The target is a DM13 domain-containing protein from Gemmatimonas: MRLIRSIGTLALGVVAACSNAEPPMAPNATPVAPDGSLPNGTGVTASFTRTGYNVTGTATLVIDKGVAQLDFSPDFTIASTPGPFVYLNTDANPNRGQPLRVAALRARTGAQRYTFQVPAGVRYTHVIIWCDPFNVGMAQAVIPPTS

The starting binder was an antibody Fv, numbered sequentially along each chain: VH: EVQLVESGGGLIQPGGSLRLSCVVSGFTDGPYYMSWIRQAPGKGLEWVSVIFHNGITSYADSVKGRFTISRDSSQNTLYLQMNSLRAEDTAVYYCARDDEDPYAWGQGTLVTVSS VL: DIQMTQSPSPLSASVGDRVTITCQASQDIGSYLNWYQQKPGKAPKLLIHDASTLEAGVPSRFSGSGSGTDFTFTISSLQPEDIATYYCQQLQSSSLTFGGGTKVEIK

Structure prediction before any mutation:
């Protein structure tokens, strides 16, 4: 039986980045919908572009019933940096906007999947890969708006 | 093929200053991030400093306030300005670009701080 | 700063032996750990990044495992050319500290 945790305050990661402050973490559950299913719906796909480091591949984001599924494409690659971390945000910089700390980057190459709870009422516009220990941008995928 | 060549090492008295250079060649784009690492004779590796493409830097506590990492505008040359040198700064200093090339470390330059 | 403790140091083994080196971090570093080989008189060479991913061209007898605070580097069958000192390095914090090294020698 999976435990689903909803923490609505994770979107408040606007604390000043005076070295040691971090945005709130996404709930660390393996989130599913209440009936045990993964998020269902039309995914939005965007290409990764560099904000500081070479990257290839795409991100596909599905959000349904407060749960997100984020997939990187099989051709995903990213240059090596210390401590790479994945965010969703409403801004390109996770020290601004409404950042959601998803997880440490699982692999520098290949397909990977992240499943996590998201706060209600946030329209995420960026998937961000960030060099956390040094507060340096690596890459992003800008999610196009849906009409 | 990426190559890194350090220079500027030598013998210096305590309290003195040296500037190390690392010339990077053979790459098709700029460095992602670059580091200085040192190794005292007969001892292990010690990370010294890092600089990122956007100018963000970090330093080991042992050198903070005395050493400054920088690079030129072309990003082909990395520098380490070393001030207020101490005997414990004696080491071979390596520059490194540690991302895609197993040979992206230089061969090192020796700094000896001795009276 | 995160302290990295390697063991054993030094290590003697025979050709063909399985060699195991451990690295322990003073704090959780996830999987952000590199392993380097330094042969006598040479600059270090990256063998493994992200705890377990072999660099291109690195022989398959080398492997790494672990996450969090405890990490293991293994040579499945020691060869004469593997005489070197091996270092771990954590890449989780703003201070990219190395372990103290493990010198591997042939008996």
């Amino acid at each position: 039986m999976r435990l689903i945790r909803s923490i609505g305050t994770l979107a408040l990661g606007v604390v000043a980045a005076c070295s040691n402050a971090e945005p709130p973490m996404a709930p660390n559950a393996t989130p599913v919908a209440p009936d045990g299913s993964l998020p269902n719906g039309t995914g939005v796909t965007a290409s990764f572009t560099r904000t500081g480091y070479n990257v290839t591949g795409t991100a596909t984001l599905v959000i349904d019933k407060g749960v997100a599924q984020l997939d990187f494409s099989p051709d995903f690659t990213i240059a090596s940096t210390p401590g790479p971390f994945v965010y969703l945000n409403t801004d390109a910089n996770p020290n601004r906007g409404q950042p959601l700390r998803v997880a440490a980057l699982r692999a520098r190459t290949g397909a990977q999947r992240y499943t996590f709870q998201v706060p209600a009422g946030v329209r995420y516009t960026h998937v961000i890969i960030w060099c956390d220990p040094f507060n340096v941008g690596m890459a992003q995928a800008v999610i196009p708006p849906t009409s | 093929e990426v190559q890194l060549v350090e220079s500027g090492g030598g013998l210096i008295q305590p309290g003195g200053s040296l500037r190390l250079s690392c010339v990077v060649s053979g790459f098709t784009d700029g460095p992602y991030y670059m580091s200085w690492i040192r190794q005292a004779p007969g001892k292990g590796l010690e990370w010294v400093s890092v600089i990122f493409h956007n100018g963000i830097t970090s330093y080991a506590d042992s050198v903070k306030g005395r050493f400054t990492i920088s690079r030129d505008s072309s990003q082909n040359t990395l520098y380490l300005q070393m001030n207020s040198l101490r005997a414990e700064d004696t080491a071979v200093y390596y520059c490194a670009r540690d991302d895609e090339d197993p040979y992206a470390w230089g061969q090192g330059t020796l700094v000896t701080v001795s009276s | 700063d995160i302290q990295m403790t390697q063991s054993p140091s030094p290590l003697s083994a025979s050709v063909g032996d399985r060699v195991t080196i451990t690295c322990q971090a003073s704090q959780d570093i996830g999987s952000y750990l590199n392993w380097y080989q330094q042969k006598p008189g040479k600059a270090p060479k990256l063998l493994i990044h992200d705890a377990s991913t072999l660099e291109a061209g690195v022989p398959s007898r080398f492997s790494g495992s672990g996450s969090g605070t405890d990490f293991t580097f293994t040579i499945s069958s020691l060869q004469p050319e593997d005489i070197a000192t091996y270092y771990c390095q954590q890449l989780q914090s703003s201070s990219l500290t190395f372990g103290g090294g493990t010198k591997v020698e042939i008996k």

All structures and binding outcomes here were computed rather than measured, so read them as predictions.

## Heavy-chain His53 to Leu

The binder bearing heavy-chain His53 to Leu was predicted to engage the target far less tightly than its parent, the starting design. In CDR-H2, the histidine had rested against target Gly52 and Tyr53. The variant could not be placed reliably, suggesting that a branched hydrocarbon was a poor replacement for the flat, polar ring.

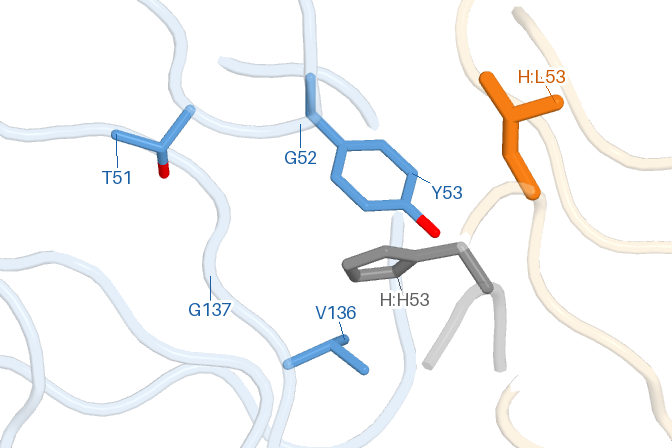
Heavy-chain His53 to Leu, with the old side chain gray, the new one orange and target residues, including Gly52 and Tyr53, blue. Each close-up shows one of several predicted models, with close polar atoms joined by dashes; only those that persist from model to model count as bonds in the text.

## Heavy-chain Phe52 to Tyr

Versus the parent, the heavy-chain Phe52 to Tyr variant was modeled as a much weaker binder. This CDR-H2 phenylalanine had nestled among target Pro82, Cys131, Phe134 and Val136. Tyrosine gave no dependable pose, perhaps because that nonpolar cluster offered its hydroxyl neither room nor a hydrogen-bond partner.

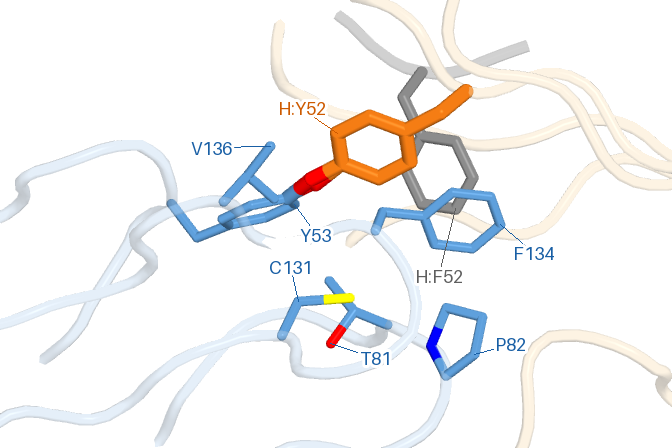
Heavy-chain Phe52 to Tyr, with target Pro82, Cys131, Phe134 and Val136.

## Light-chain Ser94 to Ile

Light-chain Ser94 to Ile yielded a prediction of far looser binding than the parent's. The serine, in CDR-L3, had lain against target Pro133 and Phe134. Although those neighbors are hydrophobic, isoleucine left the binding orientation uncertain, possibly because it needed more space.

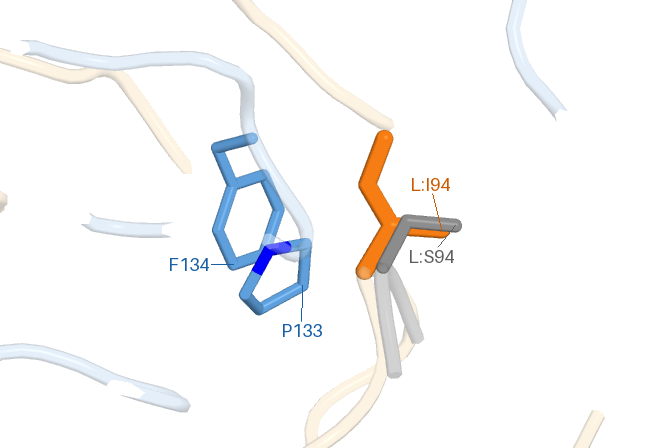
Light-chain Ser94 to Ile, laid onto the parent's pose beside target Pro133 and Phe134.

## Light-chain Ser94 to Phe

For this binder, light-chain Ser94 to Phe greatly hindered predicted binding. An aromatic ring could in principle stack on the serine's partners, target Pro133 and Phe134, but no convincing complex emerged. Crowding was again a plausible cause.

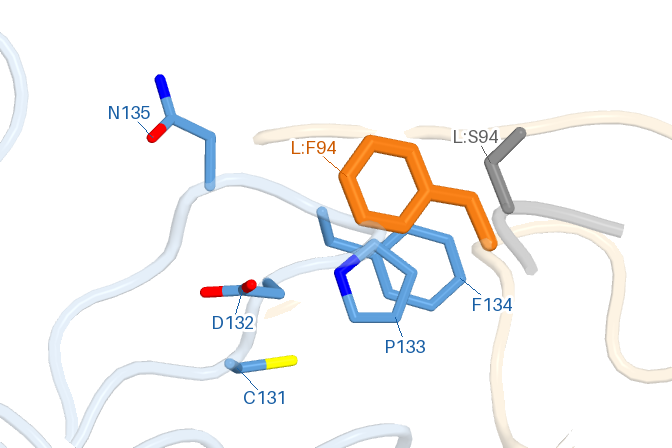
Light-chain Ser94 to Phe, laid onto the parent's pose beside target Cys131 through Asn135.

## Heavy-chain His53 to Ile

For the heavy-chain His53 to Ile variant, computed affinity fell relative to the parent. With no trustworthy pose, it was unclear what replaced the histidine's contacts with target Gly52 and Tyr53. Two aliphatic replacements had now fared poorly, pointing to a preference for histidine's shape or polarity.

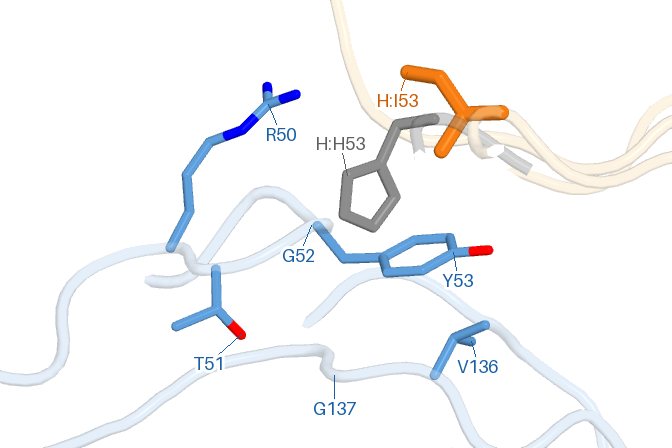
Heavy-chain His53 to Ile, with target Arg50 through Tyr53 and Val136.

## Light-chain Tyr32 to Phe

With light-chain Tyr32 to Phe, the binder's affinity was expected to rise, and this variant became the parent. The CDR-L1 tyrosine had touched target Pro84 and hydrogen-bonded to the backbone of target Leu105. Phenylalanine gave up that bond and, in a different pose, packed against target Pro84, Leu105 and Arg108. Broader packing may explain the gain, though it could have owed more to the new pose than to the missing hydroxyl itself.

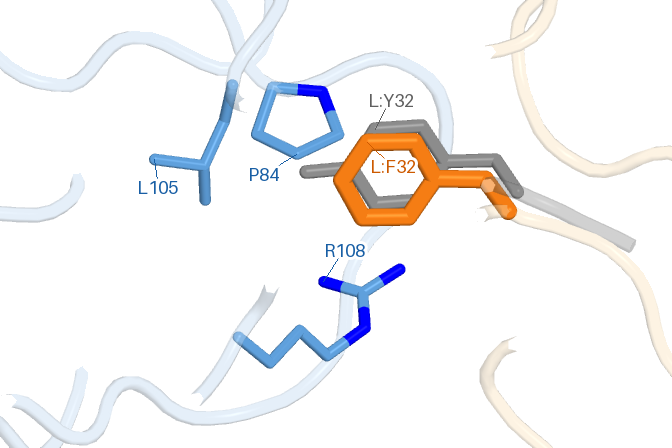
Light-chain Tyr32 to Phe, with the old binder laid onto the new pose near target Pro84, Leu105 and Arg108.

## Light-chain Ser93 to Pro

The binder bearing light-chain Ser93 to Pro was predicted to hold the target much less tightly than the new parent. The serine had only grazed target Pro82 and Pro133, yet the variant had no well-defined pose. Proline restricts the backbone and removes its amide hydrogen, so it may have distorted CDR-L3.

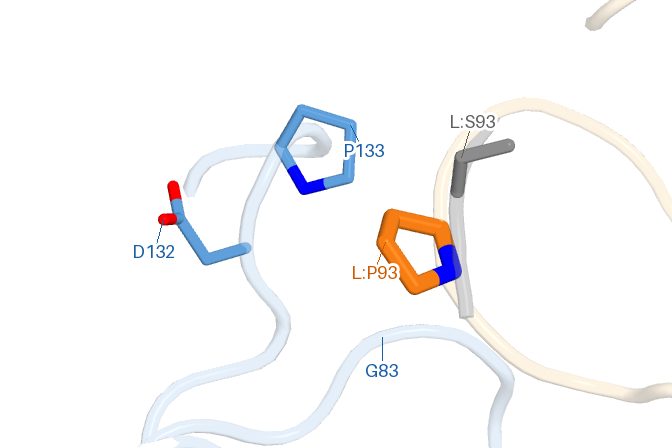
Light-chain Ser93 to Pro, with target Gly83, Asp132 and Pro133.

## Heavy-chain Tyr33 to Leu

Against the parent, the heavy-chain Tyr33 to Leu variant was computed to be the weaker binder. Both side chains at this CDR-H1 position met target Pro82, but the overall pose changed. Aromatic faces pack well against proline rings, an interaction that leucine probably could not match.

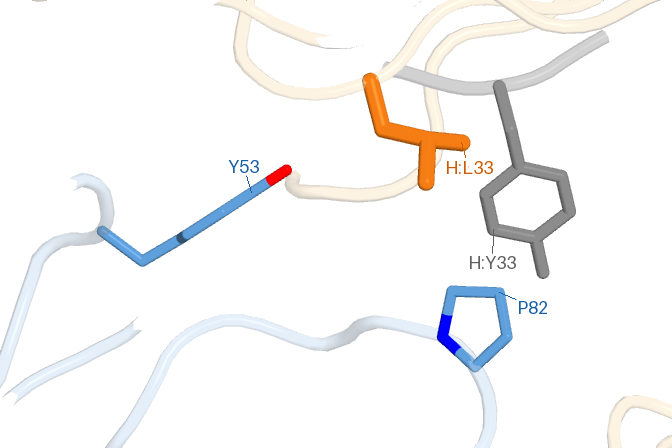
Heavy-chain Tyr33 to Leu, with target Tyr53 and Pro82.

## Heavy-chain Asp98 to His

Heavy-chain Asp98 to His gave tighter predicted binding and was carried forward alongside light-chain Phe32. The CDR-H3 aspartate had scarcely reached target Ser80, whereas histidine packed against it as the pose shifted. The benefit may have come from shedding a negative charge, since a carboxylate is costly to shield from water without a good partner.

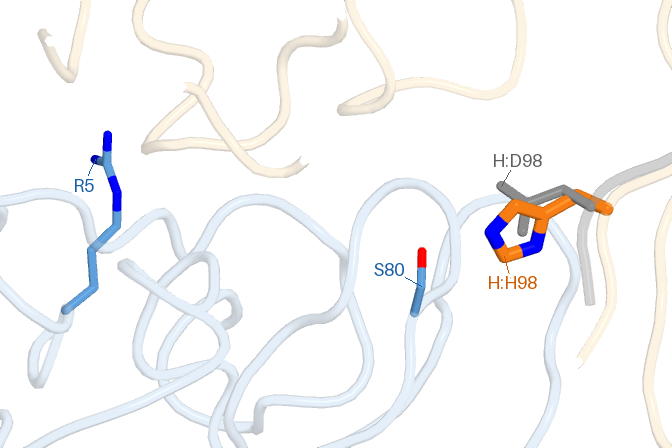
Heavy-chain Asp98 to His, with target Arg5 and Ser80.

## Heavy-chain Asn54 to Ile

Heavy-chain Asn54 to Ile severely hindered modeled binding. In the parent, this CDR-H2 asparagine hydrogen-bonded to the backbone of target Phe134 and leaned on target Val136. Isoleucine kept only the Val136 contact. The pose shifted and heavy-chain Phe52 lost target Val136, while heavy-chain His53 and Ser58 gained packing on target Tyr53 and Phe134, respectively. The hydrogen bond had probably helped hold the loop in position.

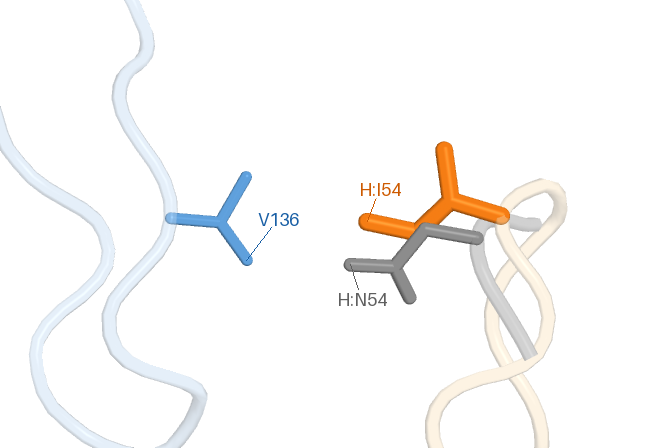
Heavy-chain Asn54 to Ile, with the old binder laid onto the new pose near target Val136.

## Light-chain Leu96 to Tyr

For the light-chain Leu96 to Tyr variant, predicted affinity fell far below the parent's. The CDR-L3 leucine had sat against target Pro82, and its replacement left no reliable pose. A long, rigid ring may not have fitted the same space.

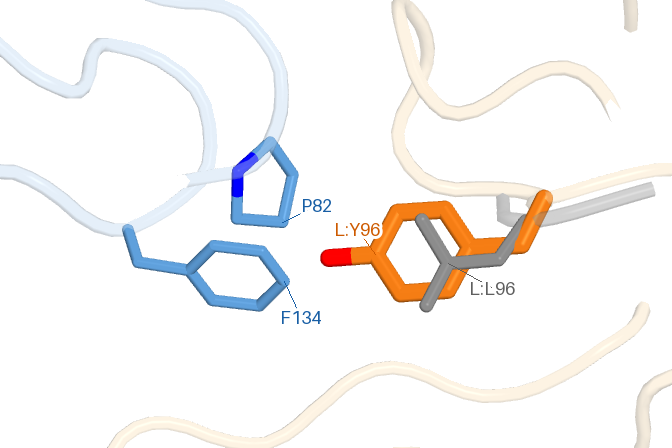
Light-chain Leu96 to Tyr, laid onto the parent's pose beside target Pro82 and Phe134.

## Light-chain Ser94 to Ile on the current parent

When the current parent carried light-chain Ser94 to Ile, its affinity was expected to drop sharply. This time a pose was available, and isoleucine touched target Pro133 and Phe134 just as serine had. However, heavy-chain Phe52 lost target Thr81, and heavy-chain Asn54 lost target Val136. Extra bulk on one chain may thus have disturbed the fit of the other.

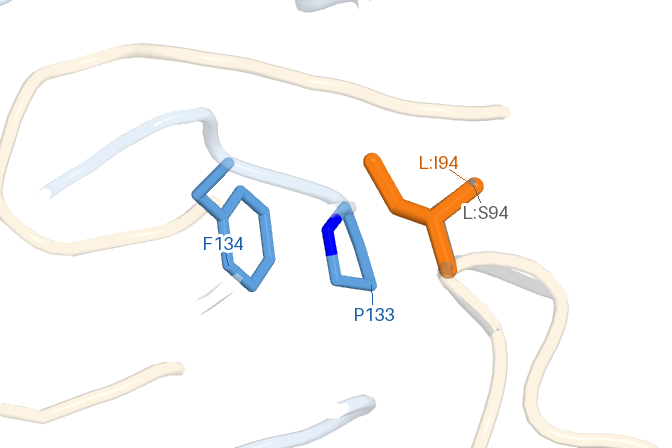
Light-chain Ser94 to Ile, with the old binder laid onto the new pose near target Pro133 and Phe134.

## Light-chain Gln92 to Met

The binder bearing light-chain Gln92 to Met was predicted to engage the target more tightly than the parent, and the substitution was kept. In CDR-L3, glutamine had made a backbone-to-backbone hydrogen bond with target Gly83. Methionine instead lay against target Phe85. Its flexible, sulfur-containing side chain suits aromatic rings, which plausibly outweighed losing both that bond and the contact between heavy-chain Phe52 and target Thr81.

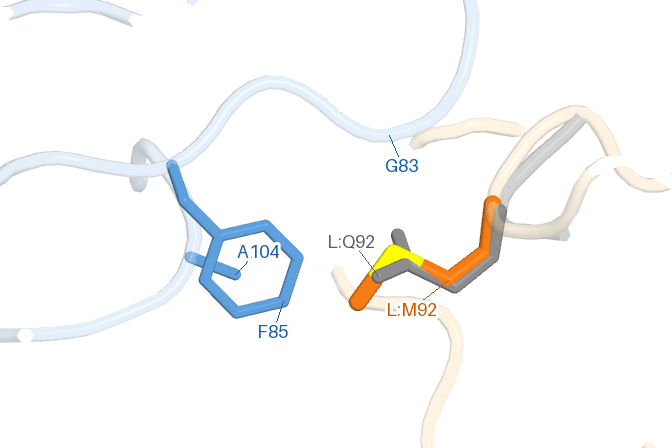
Light-chain Gln92 to Met, with the old binder laid onto the new pose near target Gly83, Phe85 and Ala104.

## Light-chain Ser94 to Thr

Versus the updated parent, the light-chain Ser94 to Thr variant was modeled as much the weaker binder. Threonine retained target Pro133 but lost target Phe134. Light-chain Phe32 traded target Leu105 for Gly83, while heavy-chain His53 and Glu100 gained packing on target Tyr53 and Asn54, respectively. Because threonine keeps a hydroxyl, size seemed the common problem at this position, with even one added methyl group too much.

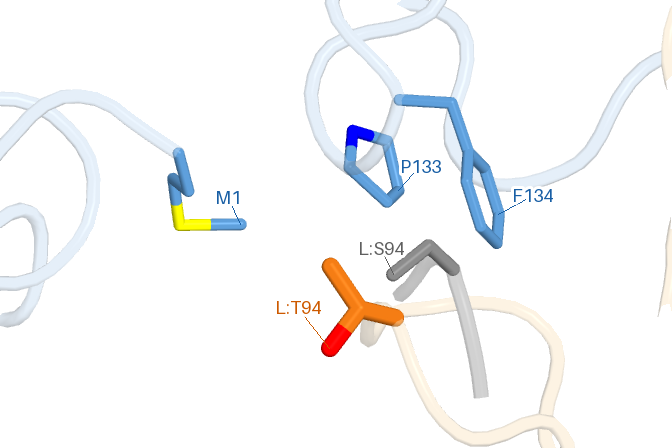
Light-chain Ser94 to Thr, with the old binder laid onto the new pose near target Pro133 and Phe134.

## Light-chain Leu96 to Trp

Light-chain Leu96 to Trp produced far looser computed binding than the parent's. Tryptophan kept leucine's contact with target Pro82 and added Phe134, but the pose shifted. Heavy-chain Tyr33, His53 and Ile56 gained packing on target Thr81, Tyr53 and Val136, respectively. Meanwhile, heavy-chain Ile56 lost target Phe134, and heavy-chain Asn54 lost both its hydrogen bond to that residue's backbone and its contact with target Val136. The large ring seemed to gain local packing at the cost of unseating CDR-H2.

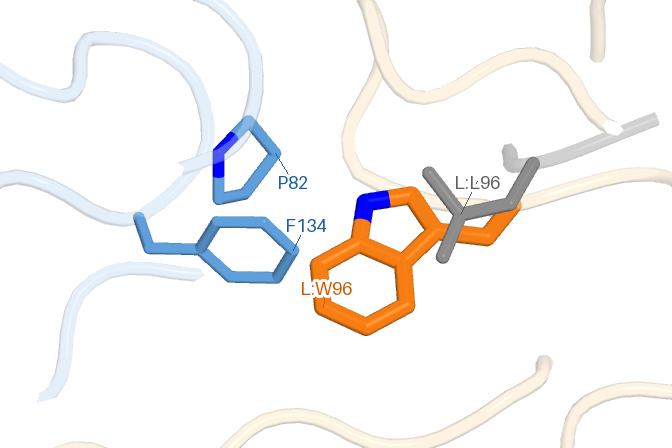
Light-chain Leu96 to Trp, with target Pro82 and Phe134.

## Light-chain Phe32 to Tyr

For this binder, reverting light-chain Phe32 to Tyr was predicted to be roughly neutral, and phenylalanine stayed. Tyrosine preserved the packing on target Pro84, Leu105 and Arg108 and restored the hydrogen bond to the Leu105 backbone. That bond may only have repaid the cost of removing the hydroxyl from water. Phenylalanine's earlier advantage apparently depended on the surrounding sequence and pose.

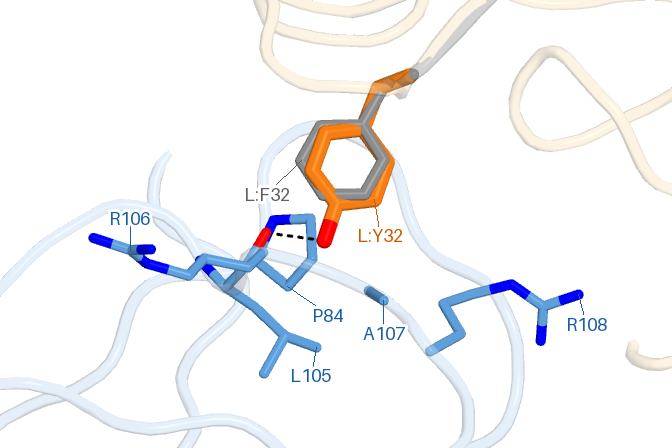
Light-chain Phe32 to Tyr, with target Pro84 and Leu105 through Arg108.

## Heavy-chain His98 to Lys

For the heavy-chain His98 to Lys variant, predicted affinity stayed about level, and the parent was retained. By now histidine only brushed target Ser80, as did lysine. Elsewhere, heavy-chain His53 exchanged its hydrogen bond to target Tyr53 for packing. The tie suggested that removing aspartate had mattered more than any specific histidine contact.

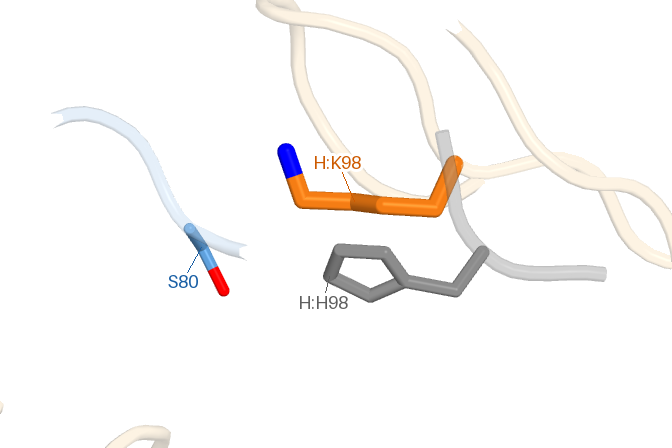
Heavy-chain His98 to Lys, with target Ser80.

## The final design and the target's preferences

The best design combined light-chain Tyr32 to Phe, heavy-chain Asp98 to His and light-chain Gln92 to Met. Its interface was modeled with confidence, and it was predicted to bind far better than the starting Fv.

Its sequence was: VH: EVQLVESGGGLIQPGGSLRLSCVVSGFTDGPYYMSWIRQAPGKGLEWVSVIFHNGITSYADSVKGRFTISRDSSQNTLYLQMNSLRAEDTAVYYCARHDEDPYAWGQGTLVTVSS VL: DIQMTQSPSPLSASVGDRVTITCQASQDIGSFLNWYQQKPGKAPKLLIHDASTLEAGVPSRFSGSGSGTDFTFTISSLQPEDIATYYCQQLMSSSLTFGGGTKVEIK

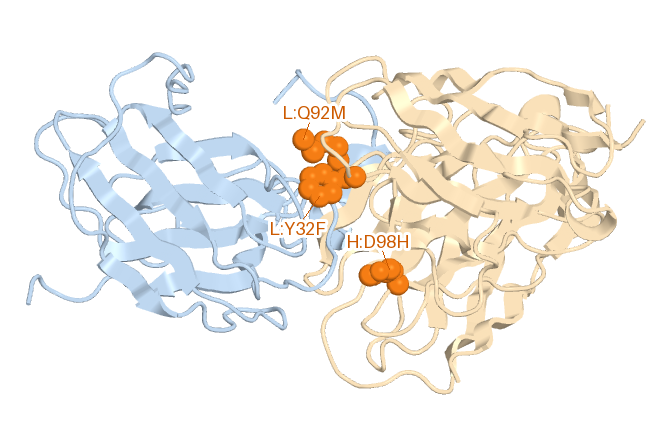
The final complex, with the target pale blue, the binder pale orange and the side chains that differ from the start as orange spheres.

The predictions favored a binder that gripped the nonpolar patch around target Pro82 and Phe134. Heavy-chain Phe52 lay at its center, supported by an aromatic ring at heavy-chain 33, the aliphatic heavy-chain Val50 and Ile56, a medium-sized leucine at light-chain 96 and a small serine at light-chain 94. Polar side chains were preferred at heavy-chain His53 and Asn54, which hydrogen-bonded to target Tyr53 and the target Phe134 backbone.

Around that core, the models favored methionine at light-chain 92 against target Phe85, phenylalanine or tyrosine at light-chain 32, and histidine or lysine rather than aspartate at heavy-chain 98. Light-chain Asp50 formed a salt bridge with target Arg108, and heavy-chain Glu100 and the light-chain Leu91 backbone hydrogen-bonded to target Asn54 and Gly83, respectively, though no variant tested these positions.

The predictions argued against added bulk at light-chain 94 or 96, proline at light-chain 93, a hydroxyl on heavy-chain Phe52, and aliphatic replacements at heavy-chain 33, 53 or 54.